Designing a minibinder against a Glomeraceae BTB domain-containing protein

The target is a BTB domain-containing protein from Glomeraceae, possibly just one domain of it: MFTQFFSKLSQNYIEILNDDEYYDVTIEVGEDPNVKIFRAHMIILCHRSPFLRRTLTSNKRNDNNALAHIELPNISSETFQIILRYLYGGIFSSDEQDTLDIFKF

The starting binder is a 79-residue minibinder: SEEEVREARELLAVLKIIEKEVKEGVKRAEKAMRALMKNNGPSNSKTIVAIILYDAFKNDLKEVQEAIKEVEEYLEENQ

Every structure and every statement about binding here comes from computation, and none from measurement.

The first step mutates binder aspartate 55 to tryptophan, and predicted affinity is lower. From the binder's second helix, Asp55 hydrogen-bonds to the target's Ser49 and the backbone of its Phe51, and rests against its Pro50. Tryptophan finds no stable contact. The site probably suits a small hydrogen-bond acceptor better than a bulky ring. The starting design remains the parent, the best design so far, on which the next mutation is made.

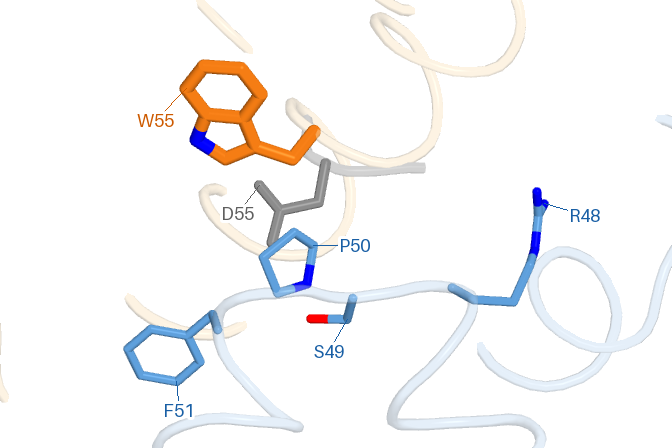
Aspartate 55 to tryptophan beside target Ser49, Pro50 and Phe51, with the old side chain gray, the new one orange and target residues blue. The close-ups each come from a single predicted structure, whose polar contacts are dashed; the text follows the consensus of the predictions, so the two can differ.

Changing isoleucine 18 to lysine, in the binder's first helix, is predicted to strengthen binding. Isoleucine has no lasting contact with the target, and lysine only grazes target Gly90. Elsewhere, binder Lys31 reaches target Phe105, and binder Lys46 and Val49 reach target Ile75, while binder Leu36 and Asn59 each lose an interaction. The benefit may be indirect, since the lysine's own contact explains little. This design becomes the parent.

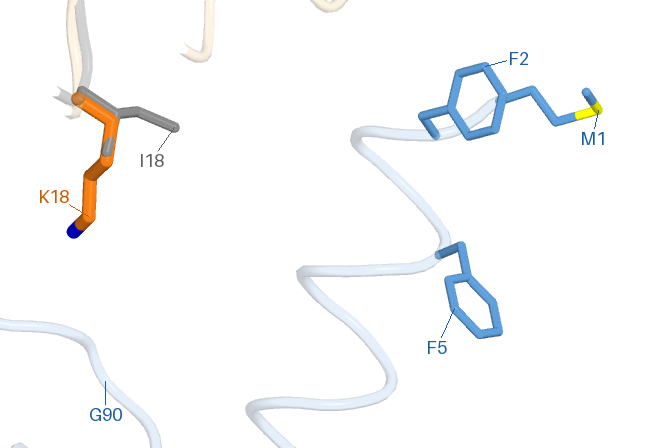
Isoleucine 18 to lysine, with target Met1, Phe2, Phe5 and Gly90.

With isoleucine 51 changed to alanine, the design ranks lower. Binder Ile51, in the second helix, lies against the target residue of the same number, Phe51. Alanine's methyl group falls short of that ring, and losing this hydrophobic contact plausibly accounts for the drop. Isoleucine stays.

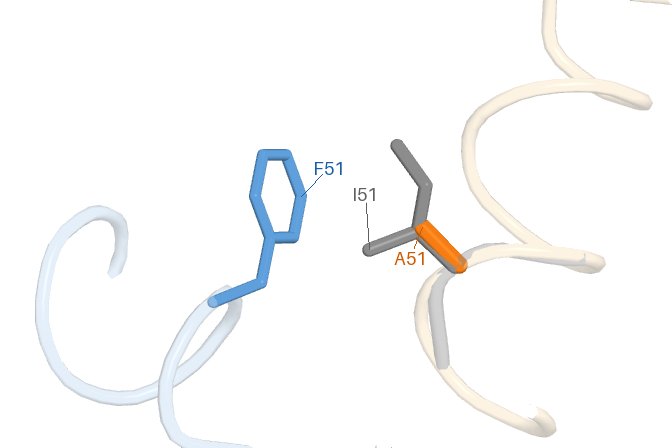
Isoleucine 51 to alanine, with target Phe51.

Serine 45 to valine gives what is expected to be a weaker binder. Ser45, in the second helix, sits against the target's Leu72, Asn74 and Ile75. Valine trades Asn74 for target Pro73, while binder Ile48 loses target Leu72 and binder Ile51 loses target Phe51. A branched side chain here may disturb the neighboring packing, and the parent keeps serine.

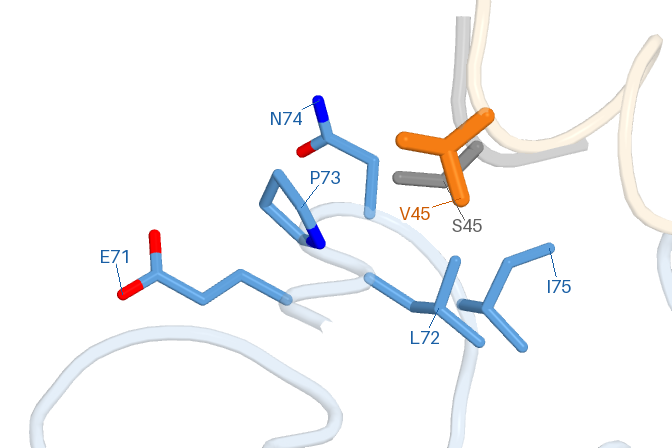
Serine 45 to valine, with the target stretch from Glu71 to Ile75.

The next step combines alanine 32 to serine, leucine 36 to valine, lysine 46 to leucine and alanine 50 to valine. Predicted affinity is far lower. In the first helix, Ser32 keeps target Phe103 but loses Phe105. In the second, Leu46 keeps target Ile75 but loses Ile102, and neither new valine retains its predecessor's faint contact with that residue. Coverage of the target's hydrophobic C-terminal end thins, a likely cause, though no single mutation can be blamed. All four are dropped.

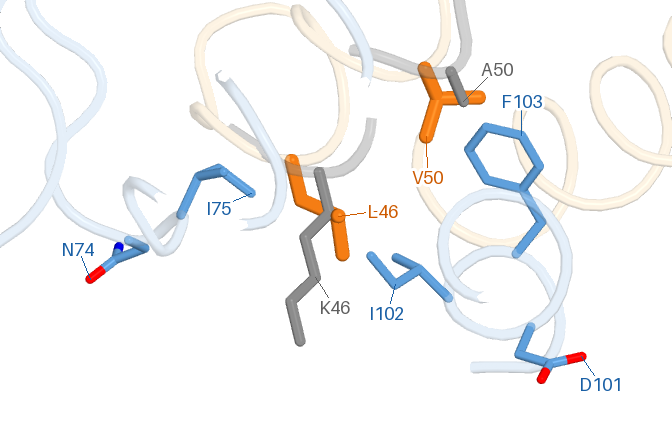
Lysine 46 to leucine and alanine 50 to valine, with target Ile75, Ile102 and Phe103.

Together, lysine 18 to glutamine, arginine 28 to proline, leucine 53 to phenylalanine and phenylalanine 57 to histidine are predicted to weaken binding. Gln18 has no regular partner. Pro28 gives up arginine's salt bridge to target Asp98, and proline tends to disrupt a helix. In the second helix, Phe53 extends to target Leu100 and Ile102, whereas His57 keeps target Tyr86 but loses Phe92. Any benefit from the larger side chain at 53 seems outweighed, and the parent is unchanged.

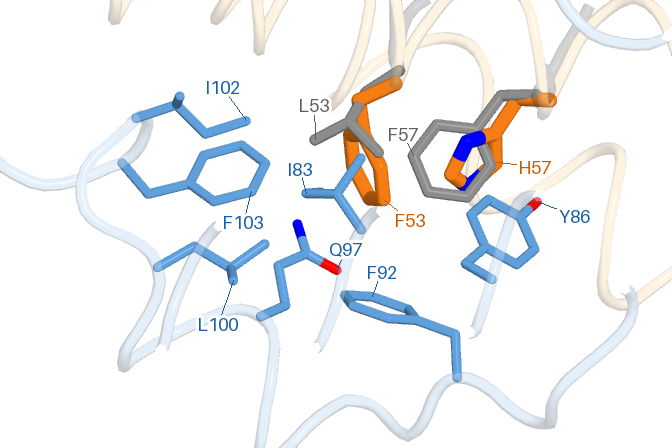
Leucine 53 to phenylalanine and phenylalanine 57 to histidine, with target Tyr86, Phe92, Leu100 and Ile102.

A design carrying glutamate 7 to valine, serine 45 to methionine, leucine 53 to isoleucine and phenylalanine 57 to tyrosine ranks much lower. Val7, in the first helix, settles against target Phe2, and Met45 keeps serine's partners. Ile53 leaves the target's Tyr86 and Phe92, and Tyr57 also leaves Phe92, both now touching target Thr99. The whole binder shifts, and its Arg28 loses the salt bridge. These mutations may not suit the original placement as a group, and none is kept.

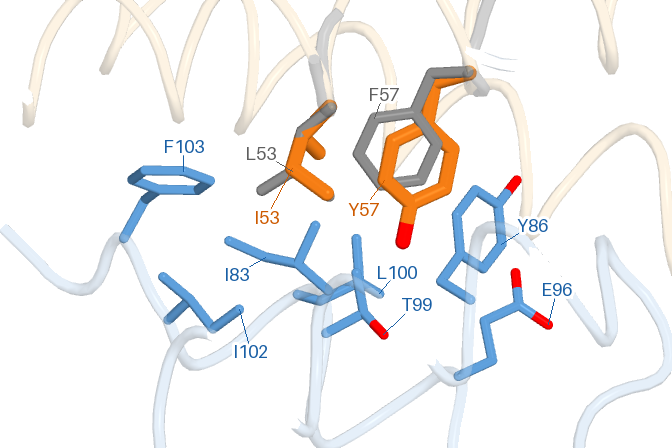
Leucine 53 to isoleucine and phenylalanine 57 to tyrosine, with target Tyr86, Thr99, Leu100 and Phe103.

Mutating isoleucine 48 to leucine leaves predicted affinity about the same. Both isomers reach from the second helix to target Phe51, although leucine no longer meets target Leu72. That second contact appears dispensable here. With nothing gained, the parent retains isoleucine.

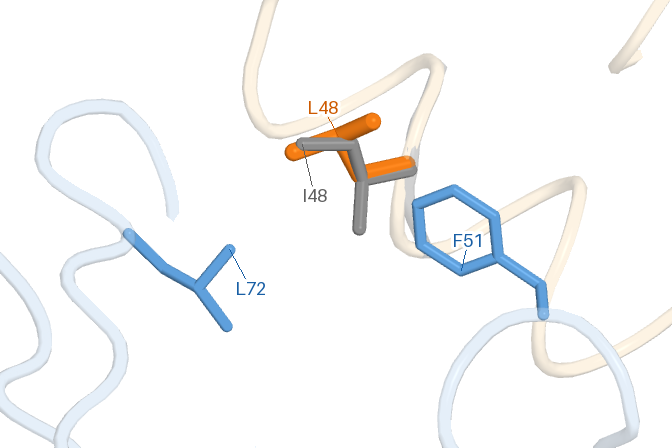
Isoleucine 48 to leucine, with target Phe51 and Leu72.

Glutamate 7 to glycine, lysine 46 to arginine, alanine 50 to leucine and leucine 53 to isoleucine, made together, rank about level with the parent. Position 7 still only brushes target Phe2. Arg46 hydrogen-bonds to the target backbone at Asp101, Ile102 and Lys104, and Leu50 lies against target Ile102 and Phe103. However, Ile53 loses target Phe92 and Phe103, and binder Asp55 loses its hydrogen bonds. Gains and losses may cancel, and the set is not carried forward.

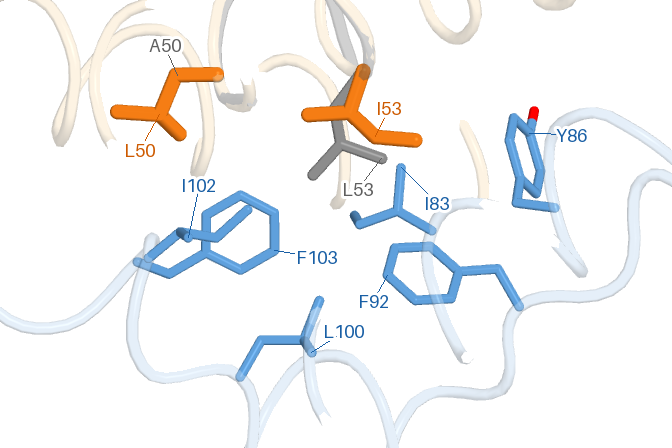
Leucine 53 to isoleucine and alanine 50 to leucine, with target Tyr86, Phe92, Ile102 and Phe103.

When isoleucine 51 becomes methionine, predicted affinity is lower. Methionine still touches target Phe51, so the local contacts do not explain the result. Farther away, binder Lys31 and Ala32 lose target Phe105. Taken with the alanine variant, this suggests that isoleucine's compact, branched shape matters as well as its reach, and it stays.

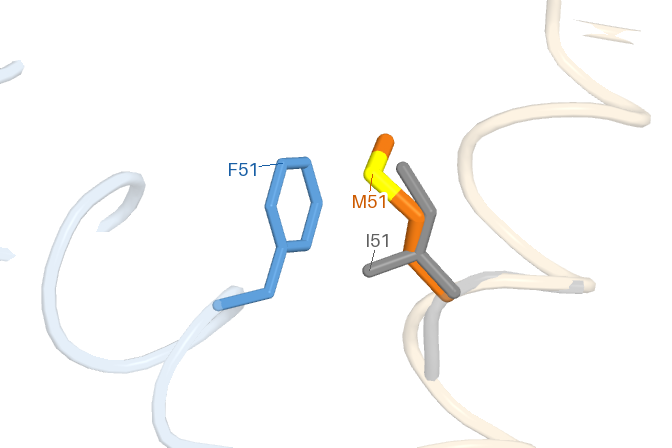
Isoleucine 51 to methionine, with target Phe51.

Combining alanine 29 to leucine, alanine 50 to leucine, isoleucine 51 to leucine and alanine 56 to valine is predicted to weaken binding greatly. Leu29, in the first helix, and Leu50 make fuller contact with target Phe103 and Ile102, respectively, but Leu51 loses target Phe51. In the second helix, Ala56 touches only target Tyr86, while valine also meets the target's Arg48, Ser49 and Leu87. Those added contacts could reflect crowding, and the loss at 51 may contribute too. The parent stands.

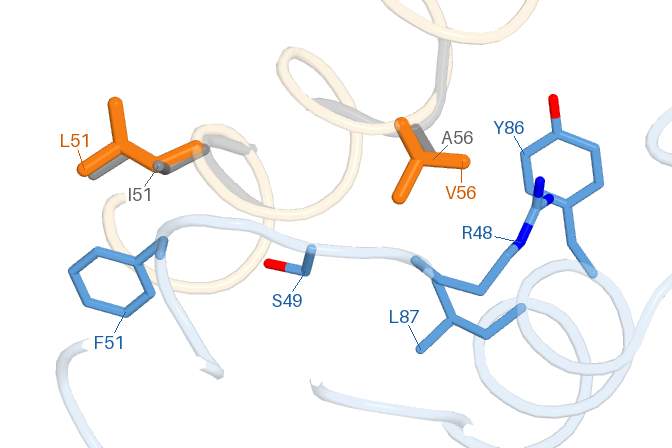
Alanine 56 to valine and isoleucine 51 to leucine, with target Arg48, Ser49, Phe51, Tyr86 and Leu87.

Asparagine 59 to histidine yields what is expected to be a stronger binder. In the parent, this second-helix asparagine makes only glancing contact with target Arg48. Histidine forms a hydrogen bond to it, perhaps because the imidazole ring places a polar nitrogen within better reach. His59 joins Lys18 in the new parent.

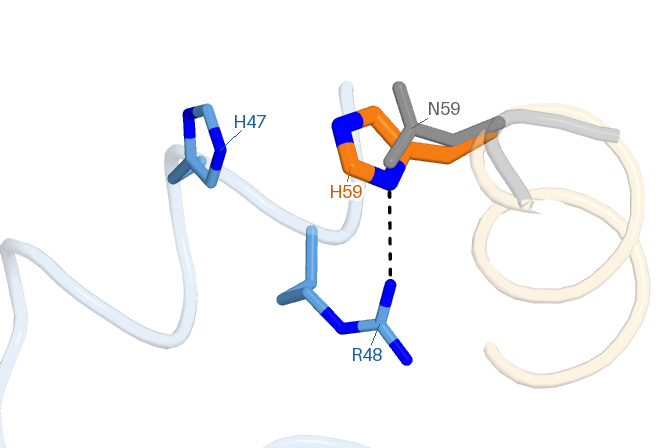
Asparagine 59 to histidine, with target His47 and Arg48.

Replacing alanine 32 with lysine has little effect on predicted affinity. Lysine preserves the packing against target Phe103 and Phe105 and adds hydrogen bonds to their backbone. One helical turn away, however, binder Arg28 loses target Gln97 and Asp98, salt bridge included. One polar attachment may simply replace another, and the mutation is not adopted.

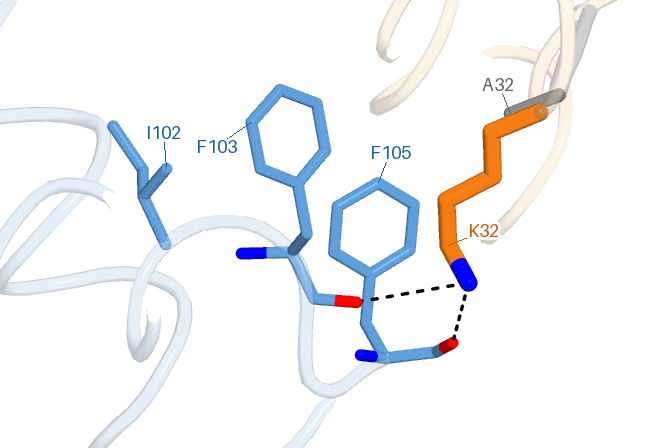
Alanine 32 to lysine, with target Ile102, Phe103 and Phe105.

Predicted affinity falls steeply with alanine 32 to valine, alanine 50 to leucine, leucine 53 to phenylalanine and aspartate 55 to histidine. Val32 loses target Phe105, Leu50 meets target Phe103, and Phe53 exchanges target Phe92 for Ile82 and Leu100. His55 still touches target Pro50 but makes neither of aspartate's hydrogen bonds. This echoes the tryptophan result, although the other mutations may share responsibility. All are discarded.

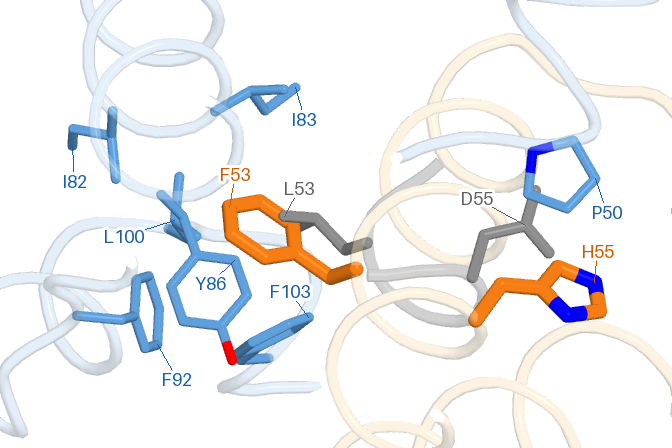
Leucine 53 to phenylalanine and aspartate 55 to histidine, with target Pro50, Ile82, Phe92 and Leu100.

After lysine 46 is mutated to glutamine, the design ranks about the same. In the current parent, Lys46 lies along target Ile75 and Ile102 and forms a salt bridge with target Asp101. Glutamine keeps the packing without the salt bridge, which suggests that the charge adds little. Lysine remains.

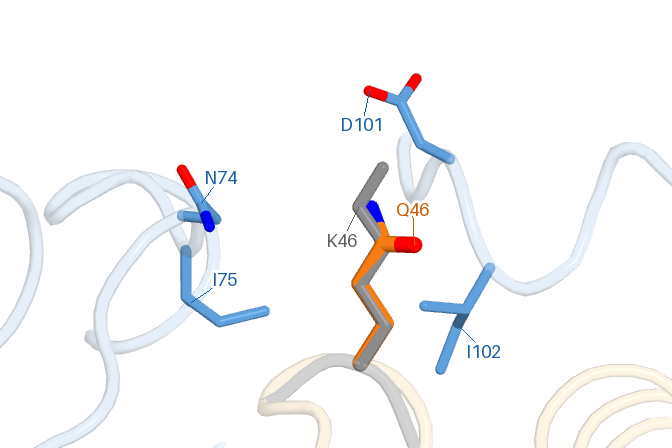
Lysine 46 to glutamine, with target Ile75, Asp101 and Ile102.

Leucine 11 to phenylalanine, in the first helix, is predicted to leave binding essentially unchanged. The aromatic ring turns a marginal contact with target Phe2 into proper packing, but binder Ala32 and Ala35 lose target Phe105. A gain at one end of the helix may be offset at the other, so the parent keeps leucine.

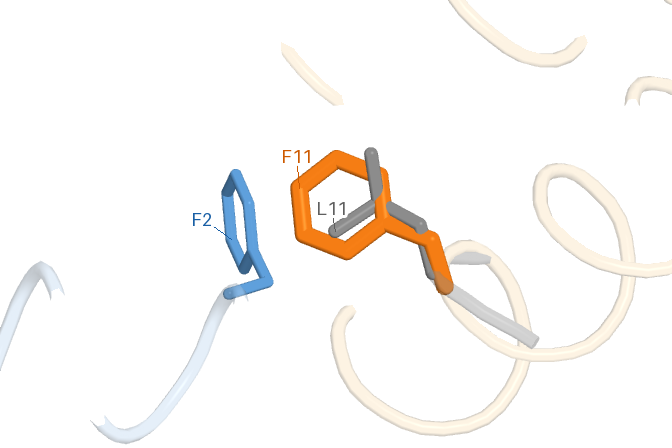
Leucine 11 to phenylalanine, with target Phe2.

Another step pairs leucine 11 to phenylalanine with glycine 25 to leucine, arginine 28 to lysine and alanine 32 to arginine, all in the first helix. Predicted affinity is higher. Phe11 now reaches the target's Phe2, Phe6 and Phe92. Where glycine only skimmed target Gln97, Leu25 lies against target Thr99 and Phe103. Lys28 keeps Phe103 without the salt bridge to Asp98, and Arg32 hydrogen-bonds to the Phe103 backbone while resting on target Phe105. Binder Lys18 and Val22 also meet target Ile91. Broader hydrophobic coverage is a plausible explanation. Phe11 alone made no difference, so the gain needs at least one of its companions, but which is unresolved. All four are kept.

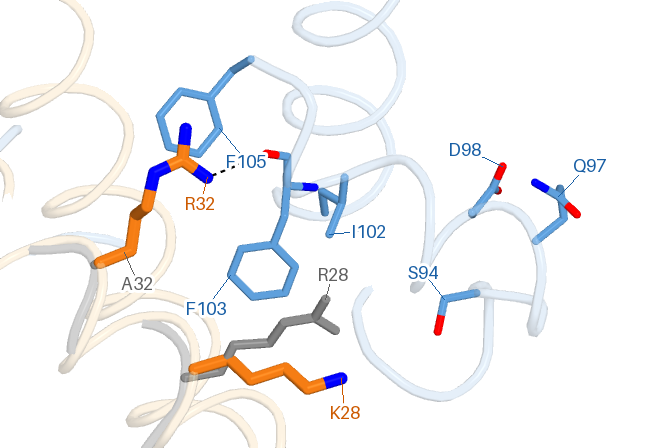
Arginine 28 to lysine and alanine 32 to arginine, with target Gln97, Asp98, Phe103 and Phe105.

This design is the best overall and ranks far higher than the start, with a confidently predicted interface. It carries Phe11, Lys18, Leu25, Lys28, Arg32 and His59: SEEEVREAREFLAVLKIKEKEVKELVKKAEKRMRALMKNNGPSNSKTIVAIILYDAFKHDLKEVQEAIKEVEEYLEENQ

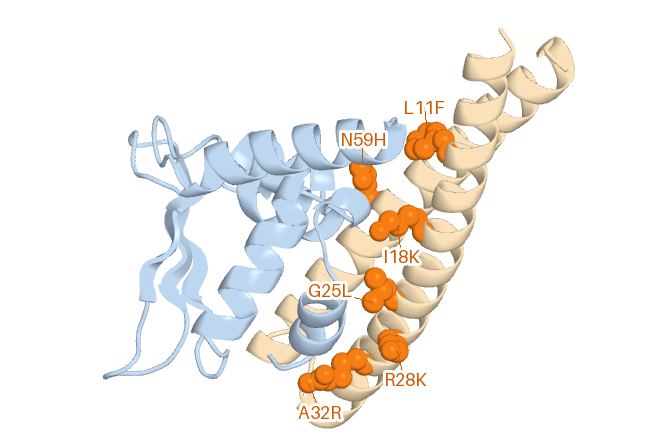
The final complex, with the target pale blue, the binder pale orange and the side chains that differ from the start as orange spheres.

For this target, the predictions favor a hydrophobic second helix with well-placed polar groups. Binder Ile51, with isoleucine or leucine at 48, covers target Phe51. Binder Val49, Ile52, Leu53 and Phe57 cover the nonpolar surface that includes the target's Leu52, Ile75, Ile83, Tyr86, Leu87 and Phe103, although 49 and 52 were never varied. At the polar edge, the favored residues are aspartate at 55, bonding to target Ser49 and the Phe51 backbone, and histidine at 59, bonding to target Arg48. The unvaried binder Asp60 also pairs with that arginine. Serine suits binder position 45, and 46 accepts lysine or glutamine.

On the first helix, the predictions favor lysine at 18 and, as a group, an aromatic residue at 11, leucine at 25 and long basic side chains at 28 and 32. These cover the target's N-terminal phenylalanines, Ile91, Phe92, Phe103 and Phe105, and the salt bridges to its Asp98 and Asp101 appear expendable.

The clearest changes to avoid in the binder are tryptophan at 55, alanine or methionine at 51, and valine at 45. Proline at 28, serine or valine at 32, phenylalanine at 53, histidine at 55, valine at 56, and histidine or tyrosine at 57 are suspect too, but each appears only alongside other mutations. Extra contacts alone do not reliably raise predicted affinity, so each new one has to be weighed against what is lost elsewhere.